# Nanobody recognition of a MerR-type helix-turn-helix protein

The target was an HTH merR-type domain-containing protein from Actinomycetes, possibly a single domain of a larger chain. Its binding site combined helices and loops, with hydrophobic side chains lying among charged ones.

Target sequence: MKSSTLSVGEVAERFGLATHVLRHWESVGLLKPARAGDRRRYDDNDVYRIAIILRAKEAGLSLDGIREMFQKPREREAILKEHKRELERRIAAAQASLAIVDCALGCEHDDFTQCAHFREAVARAG

Starting nanobody (VHH) sequence: EVQLVESGGGVVQPGRSLRLSCAASGFYFGFIGMHWVRQAPGKGLEWIGNIKFLRPPNYNPSLKSLVTISRDDSTNTLYLQMNSLRAEDTAIYYCARPKDLFDEDLSPSNFYWGKGTLVTVSS

Numbering runs sequentially along each chain, without an antibody scheme. Initially, the binder's CDR1 lay against the target around R14 and F15, CDR2 around E58, and CDR3 around G16 and L17.

All structures and binding changes were computed, and none was checked by measurement. Each trial was compared with the baseline, the best design up to that point.

## Trial 1: F27S/R97M

F27S/R97M was predicted to be very harmful. Binder F27 had rested against target R14, and binder R97 had hydrogen-bonded to the backbone of target E13. Serine offers little packing surface and methionine cannot donate that bond, so either mutation could explain why no reliable complex emerged.

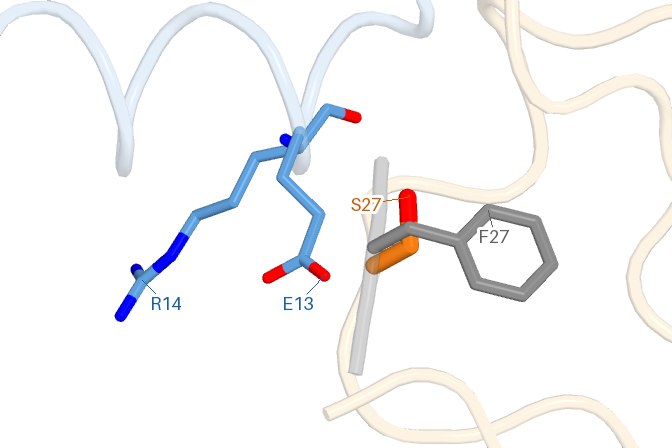
F27S beside target E13 and R14, with the old side chain gray, the new one orange and target residues blue. In every panel, a dashed line is a polar contact in that particular model; a bond that most other predictions lack is treated as absent in the text.

## Trial 2: Y28L/F53L

Y28L/F53L scored far below the baseline, and its placement was uncertain. Binder Y28 had contacted target R14, F15 and V47, with a backbone hydrogen bond to R14, while binder F53 had covered target L54, R55 and E58. Leucine may have fitted poorly in place of either flat ring.

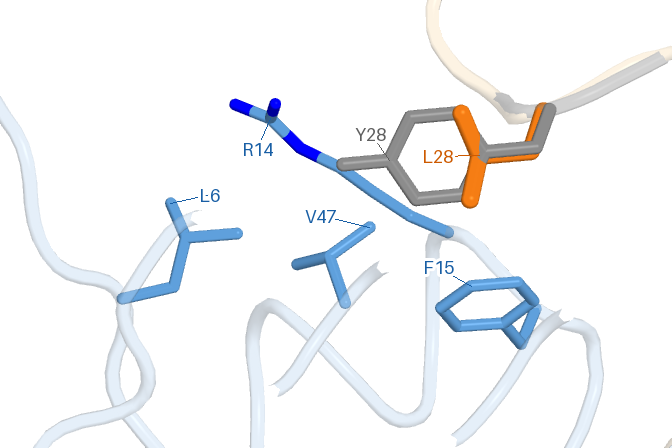
Y28L with target L6, R14, F15 and V47.

## Trial 3: F31Y/L54V/R97Y

With F31Y/L54V/R97Y, computed binding went down sharply, leaving no dependable model. Binder F31 had occupied a nonpolar patch formed by target F15, A51 and L54, where a hydroxyl could be costly to bury. The other mutations shortened binder L54 beside target E58 and removed the arginine bonded to target E13, so the cause remained unresolved.

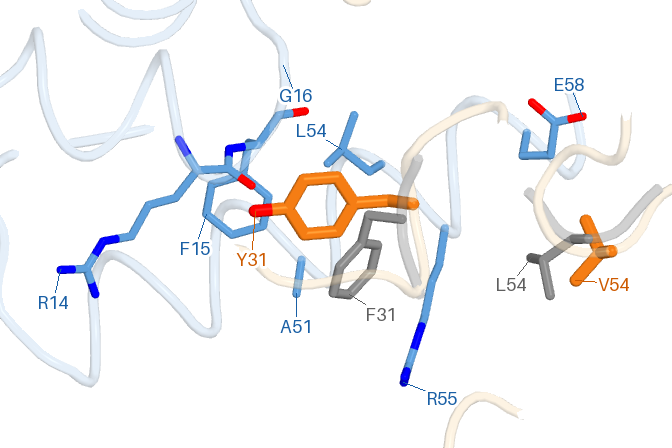
Binder F31Y and L54V with target residues including F15, A51, L54 and E58.

## Trial 4: Y112W

Y112W was predicted to be harmless but no better, and Y112 was retained. The binder tyrosine's hydrogen bond to target E13 gave way to a glancing contact from tryptophan, suggesting that this bond was dispensable.

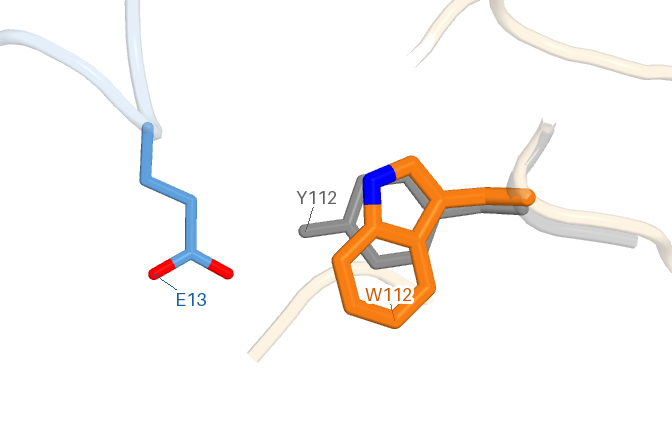
Y112W beside target E13.

## Trial 5: I32L/G33D/L54G

I32L/G33D/L54G was expected to be a much weaker binder and could not be placed reliably. It reshaped binder I32 against target F15 and removed the binder L54 side chain from target E58. Binder G33 had made no lasting contact, although aspartate there might have strained CDR1.

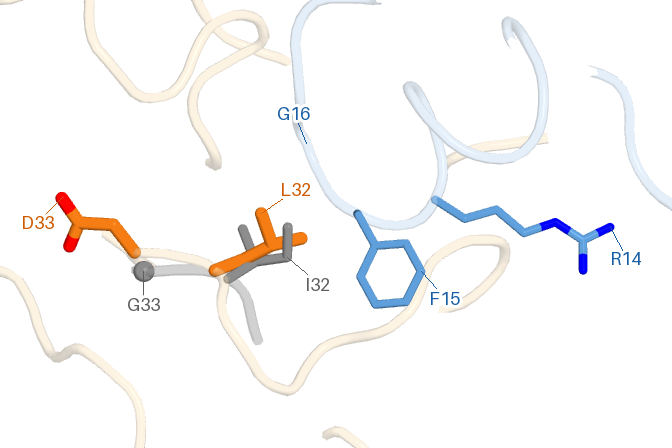
I32L and G33D with target R14, F15 and G16.

## Trial 6: F53P/R55G

F53P/R55G was predicted to diminish binding greatly, and the bound arrangement became uncertain. Binder F53 lost the ring that had met target L54, R55 and E58. Binder R55 had engaged target E58 through packing, a salt bridge and a hydrogen bond to its backbone. Removing that complementary charge may have mattered, but this trial did not isolate it.

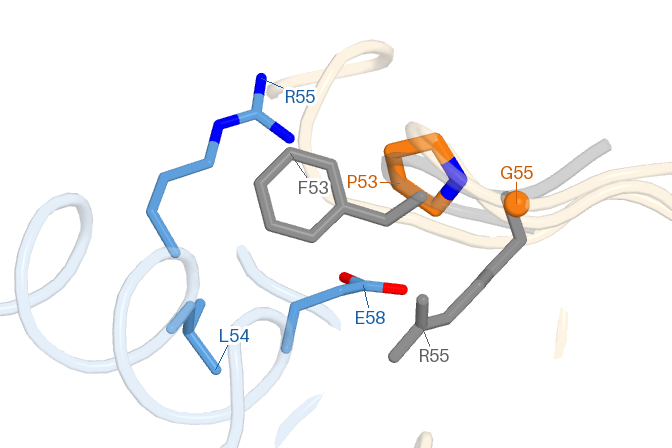
Binder F53P and R55G with target L54, R55 and E58.

## Trial 7: F102A

F102A scored far below the baseline and gave no trustworthy complex. The binder's CDR3 phenylalanine had nestled against target L17, V21 and K57. A methyl group cannot span the same surface, so this single mutation pointed to F102 as a hydrophobic anchor.

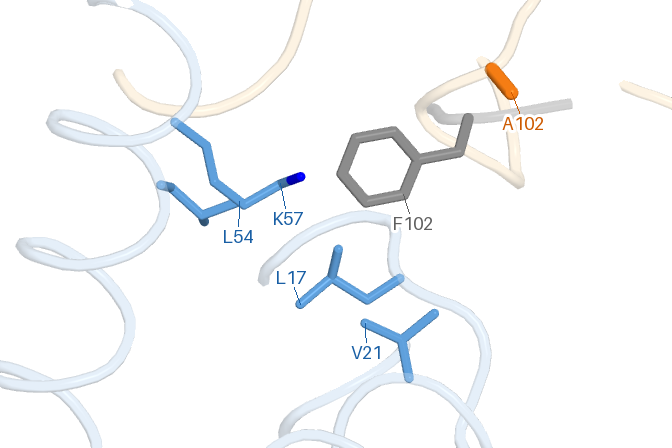
F102A with target L17, V21, L54 and K57.

## Trial 8: G30S/L106Y

G30S/L106Y was predicted to be helpful and became the baseline. Neither binder position, in CDR1 and CDR3 respectively, touched the target consistently before or after, so contacts did not explain the gain. An effect on loop conformation was possible.

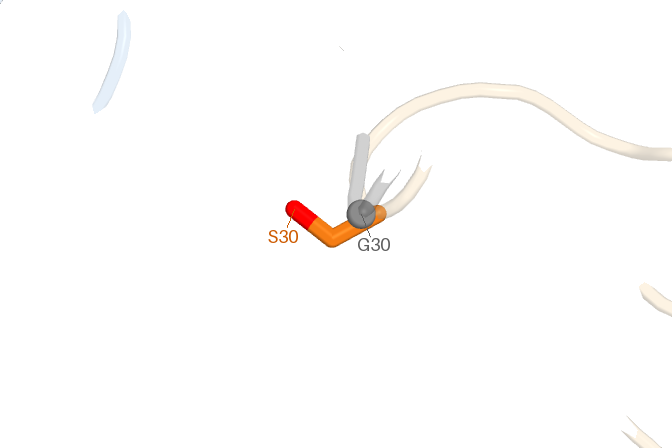
G30S, with no target residue near enough to draw.

## Trial 9: Y28D/F102W

Computed binding went down steeply with Y28D/F102W, and no convincing placement remained. At binder position 28, a short acid replaced the ring lying on target R14, F15 and V47. At 102, tryptophan may have been too bulky for the space by target L17, V21 and K57. Either could have been responsible.

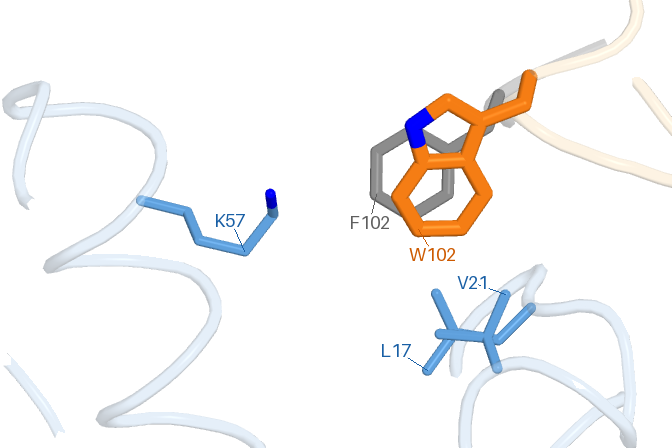
F102W with target L17, V21 and K57.

## Trial 10: F53P/L101I/S109E

F53P/L101I/S109E was predicted to boost binding, and all three mutations were carried forward. Binder I101 preserved leucine's backbone hydrogen bond with target G16 and its packing against G16 and L17. Binder position 109 still made no persistent contact.

Binder P53 only grazed target R55 and E58, and binder L54 lost its contact with E58, while binder S30 gained a backbone hydrogen bond to target R55. The F53 ring was therefore dispensable here, which cast suspicion on R55G in trial 6.

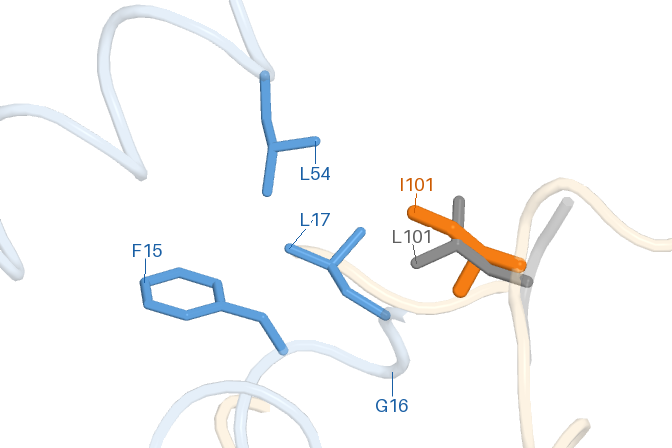
L101I with target F15, G16, L17 and L54.

## Trial 11: K99E

K99E was predicted to be severely harmful, with no reliable bound structure. Binder K99 had merely brushed target G16 and L17, too little to explain the loss. Reversing its charge may have unsettled CDR3, which already carried several acidic residues.

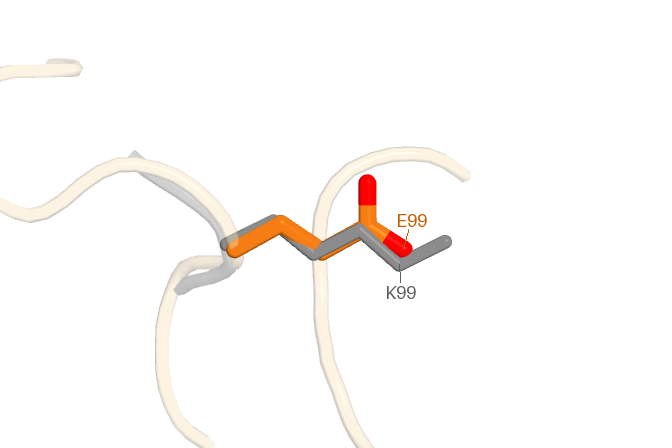
K99E, with no target residue within drawing range.

## Trial 12: Y28I/P53D

Y28I/P53D was expected to be a far weaker binder, and its position on the target was unresolved. The binder again lost the ring that had covered target R14, F15 and V47. Aspartate at binder position 53 might also have repelled target E58, which proline had touched lightly.

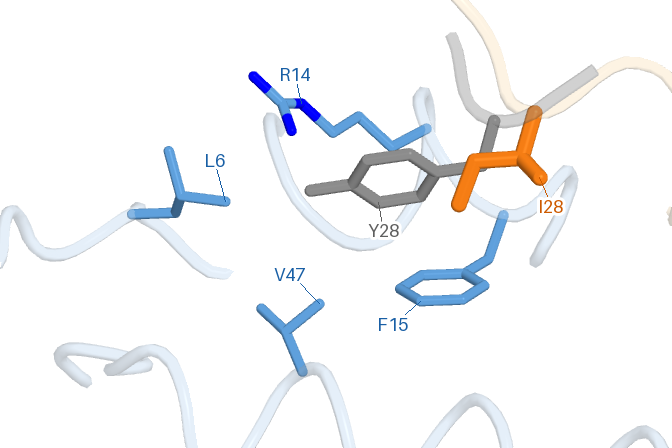
Y28I with target L6, R14, F15 and V47.

## Trial 13: Y28D/F31W/K99W

Y28D/F31W/K99W scored far below the baseline and yielded no credible complex. Besides removing the binder's Y28 ring and K99 charge, it enlarged F31, which by then contacted target F15, A51, L54 and R55. Lost packing, crowding or a disturbed CDR3 could each have contributed.

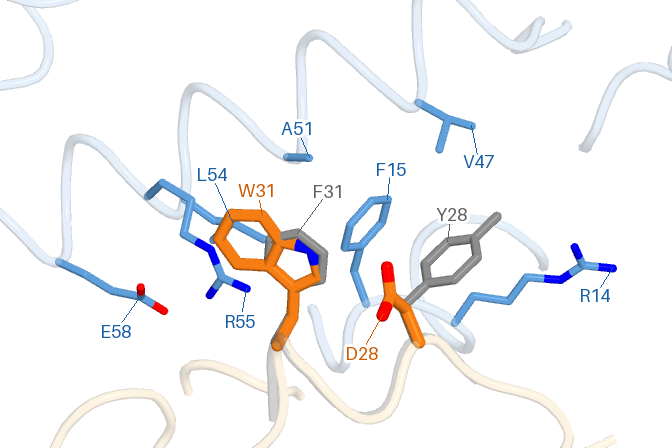
F31W and Y28D with target residues including R14, F15, V47, A51 and L54.

## Trial 14: I101L

The reversion I101L was predicted to diminish binding greatly, so I101 stayed. Both binder residues made the backbone hydrogen bond with target G16 and lay against G16 and L17, leaving the difference unexplained by contacts. Isoleucine's branch near the backbone may have steadied the loop. The result supported a role for L101I in the gain of trial 10.

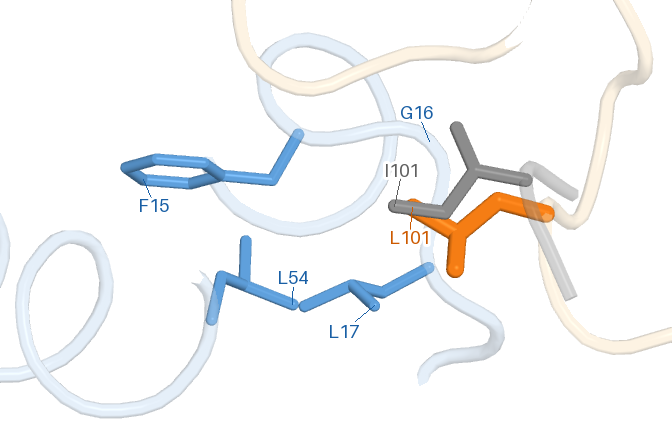
I101L with target F15, G16, L17 and L54.

## Trial 15: D103N

With D103N, computed binding went up, and the mutation was kept. Binder position 103 had no stable target contact in either form. Removing a negative charge next to binder F102 may have helped indirectly, through CDR3 conformation or longer-range electrostatics.

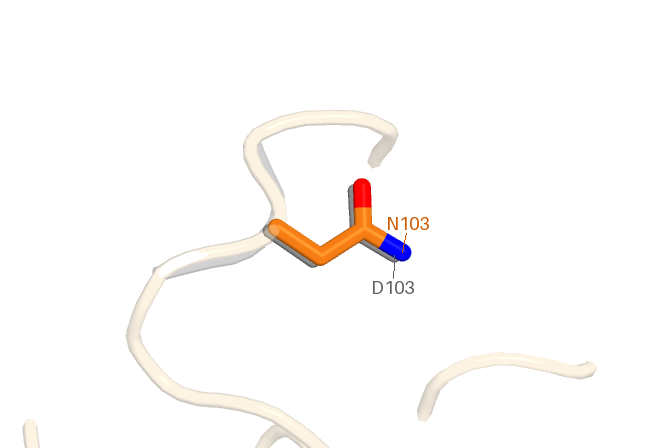
D103N, with no target residue close enough to show.

## The best design: G30S/F53P/L101I/D103N/L106Y/S109E

The best design combined the mutations of trials 8, 10 and 15. It scored far above the start, and its interface was predicted with confidence.

Final sequence: EVQLVESGGGVVQPGRSLRLSCAASGFYFSFIGMHWVRQAPGKGLEWIGNIKPLRPPNYNPSLKSLVTISRDDSTNTLYLQMNSLRAEDTAIYYCARPKDIFNEDYSPENFYWGKGTLVTVSS

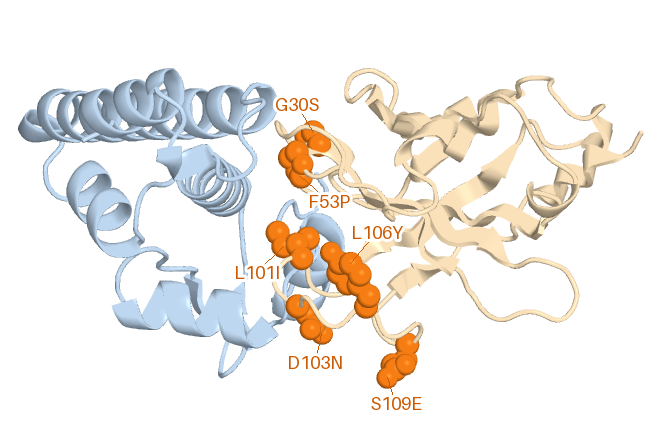
The final complex, with the target pale blue, the binder pale orange and side chains differing from the start as orange spheres.

## What this target wants from a binder

The predictions favored hydrophobic coverage of target F15 and its neighbors by binder Y28, F31 and I32, with F27 against target R14. These CDR1 residues were changed only alongside others, so their individual importance remained uncertain, but every such variant fared much worse.

The clearest preferences lay in the binder's CDR3: phenylalanine over alanine at 102, facing target L17, V21 and K57, and isoleucine over leucine at 101, beside target G16. Lysine over glutamate at 99 and asparagine over aspartate at 103 argued against acids at those two positions.

Binder arginines 55 and 97 retained hydrogen bonds to the backbones of target E58 and E13, respectively, and appeared worth keeping, though neither was tested alone. Binder position 112 accepted tryptophan, and 53 accepted proline in one combination. Overall, the predictions favored preserving the size and shape of the rings at 27, 28, 31 and 102, avoiding both smaller and bulkier replacements.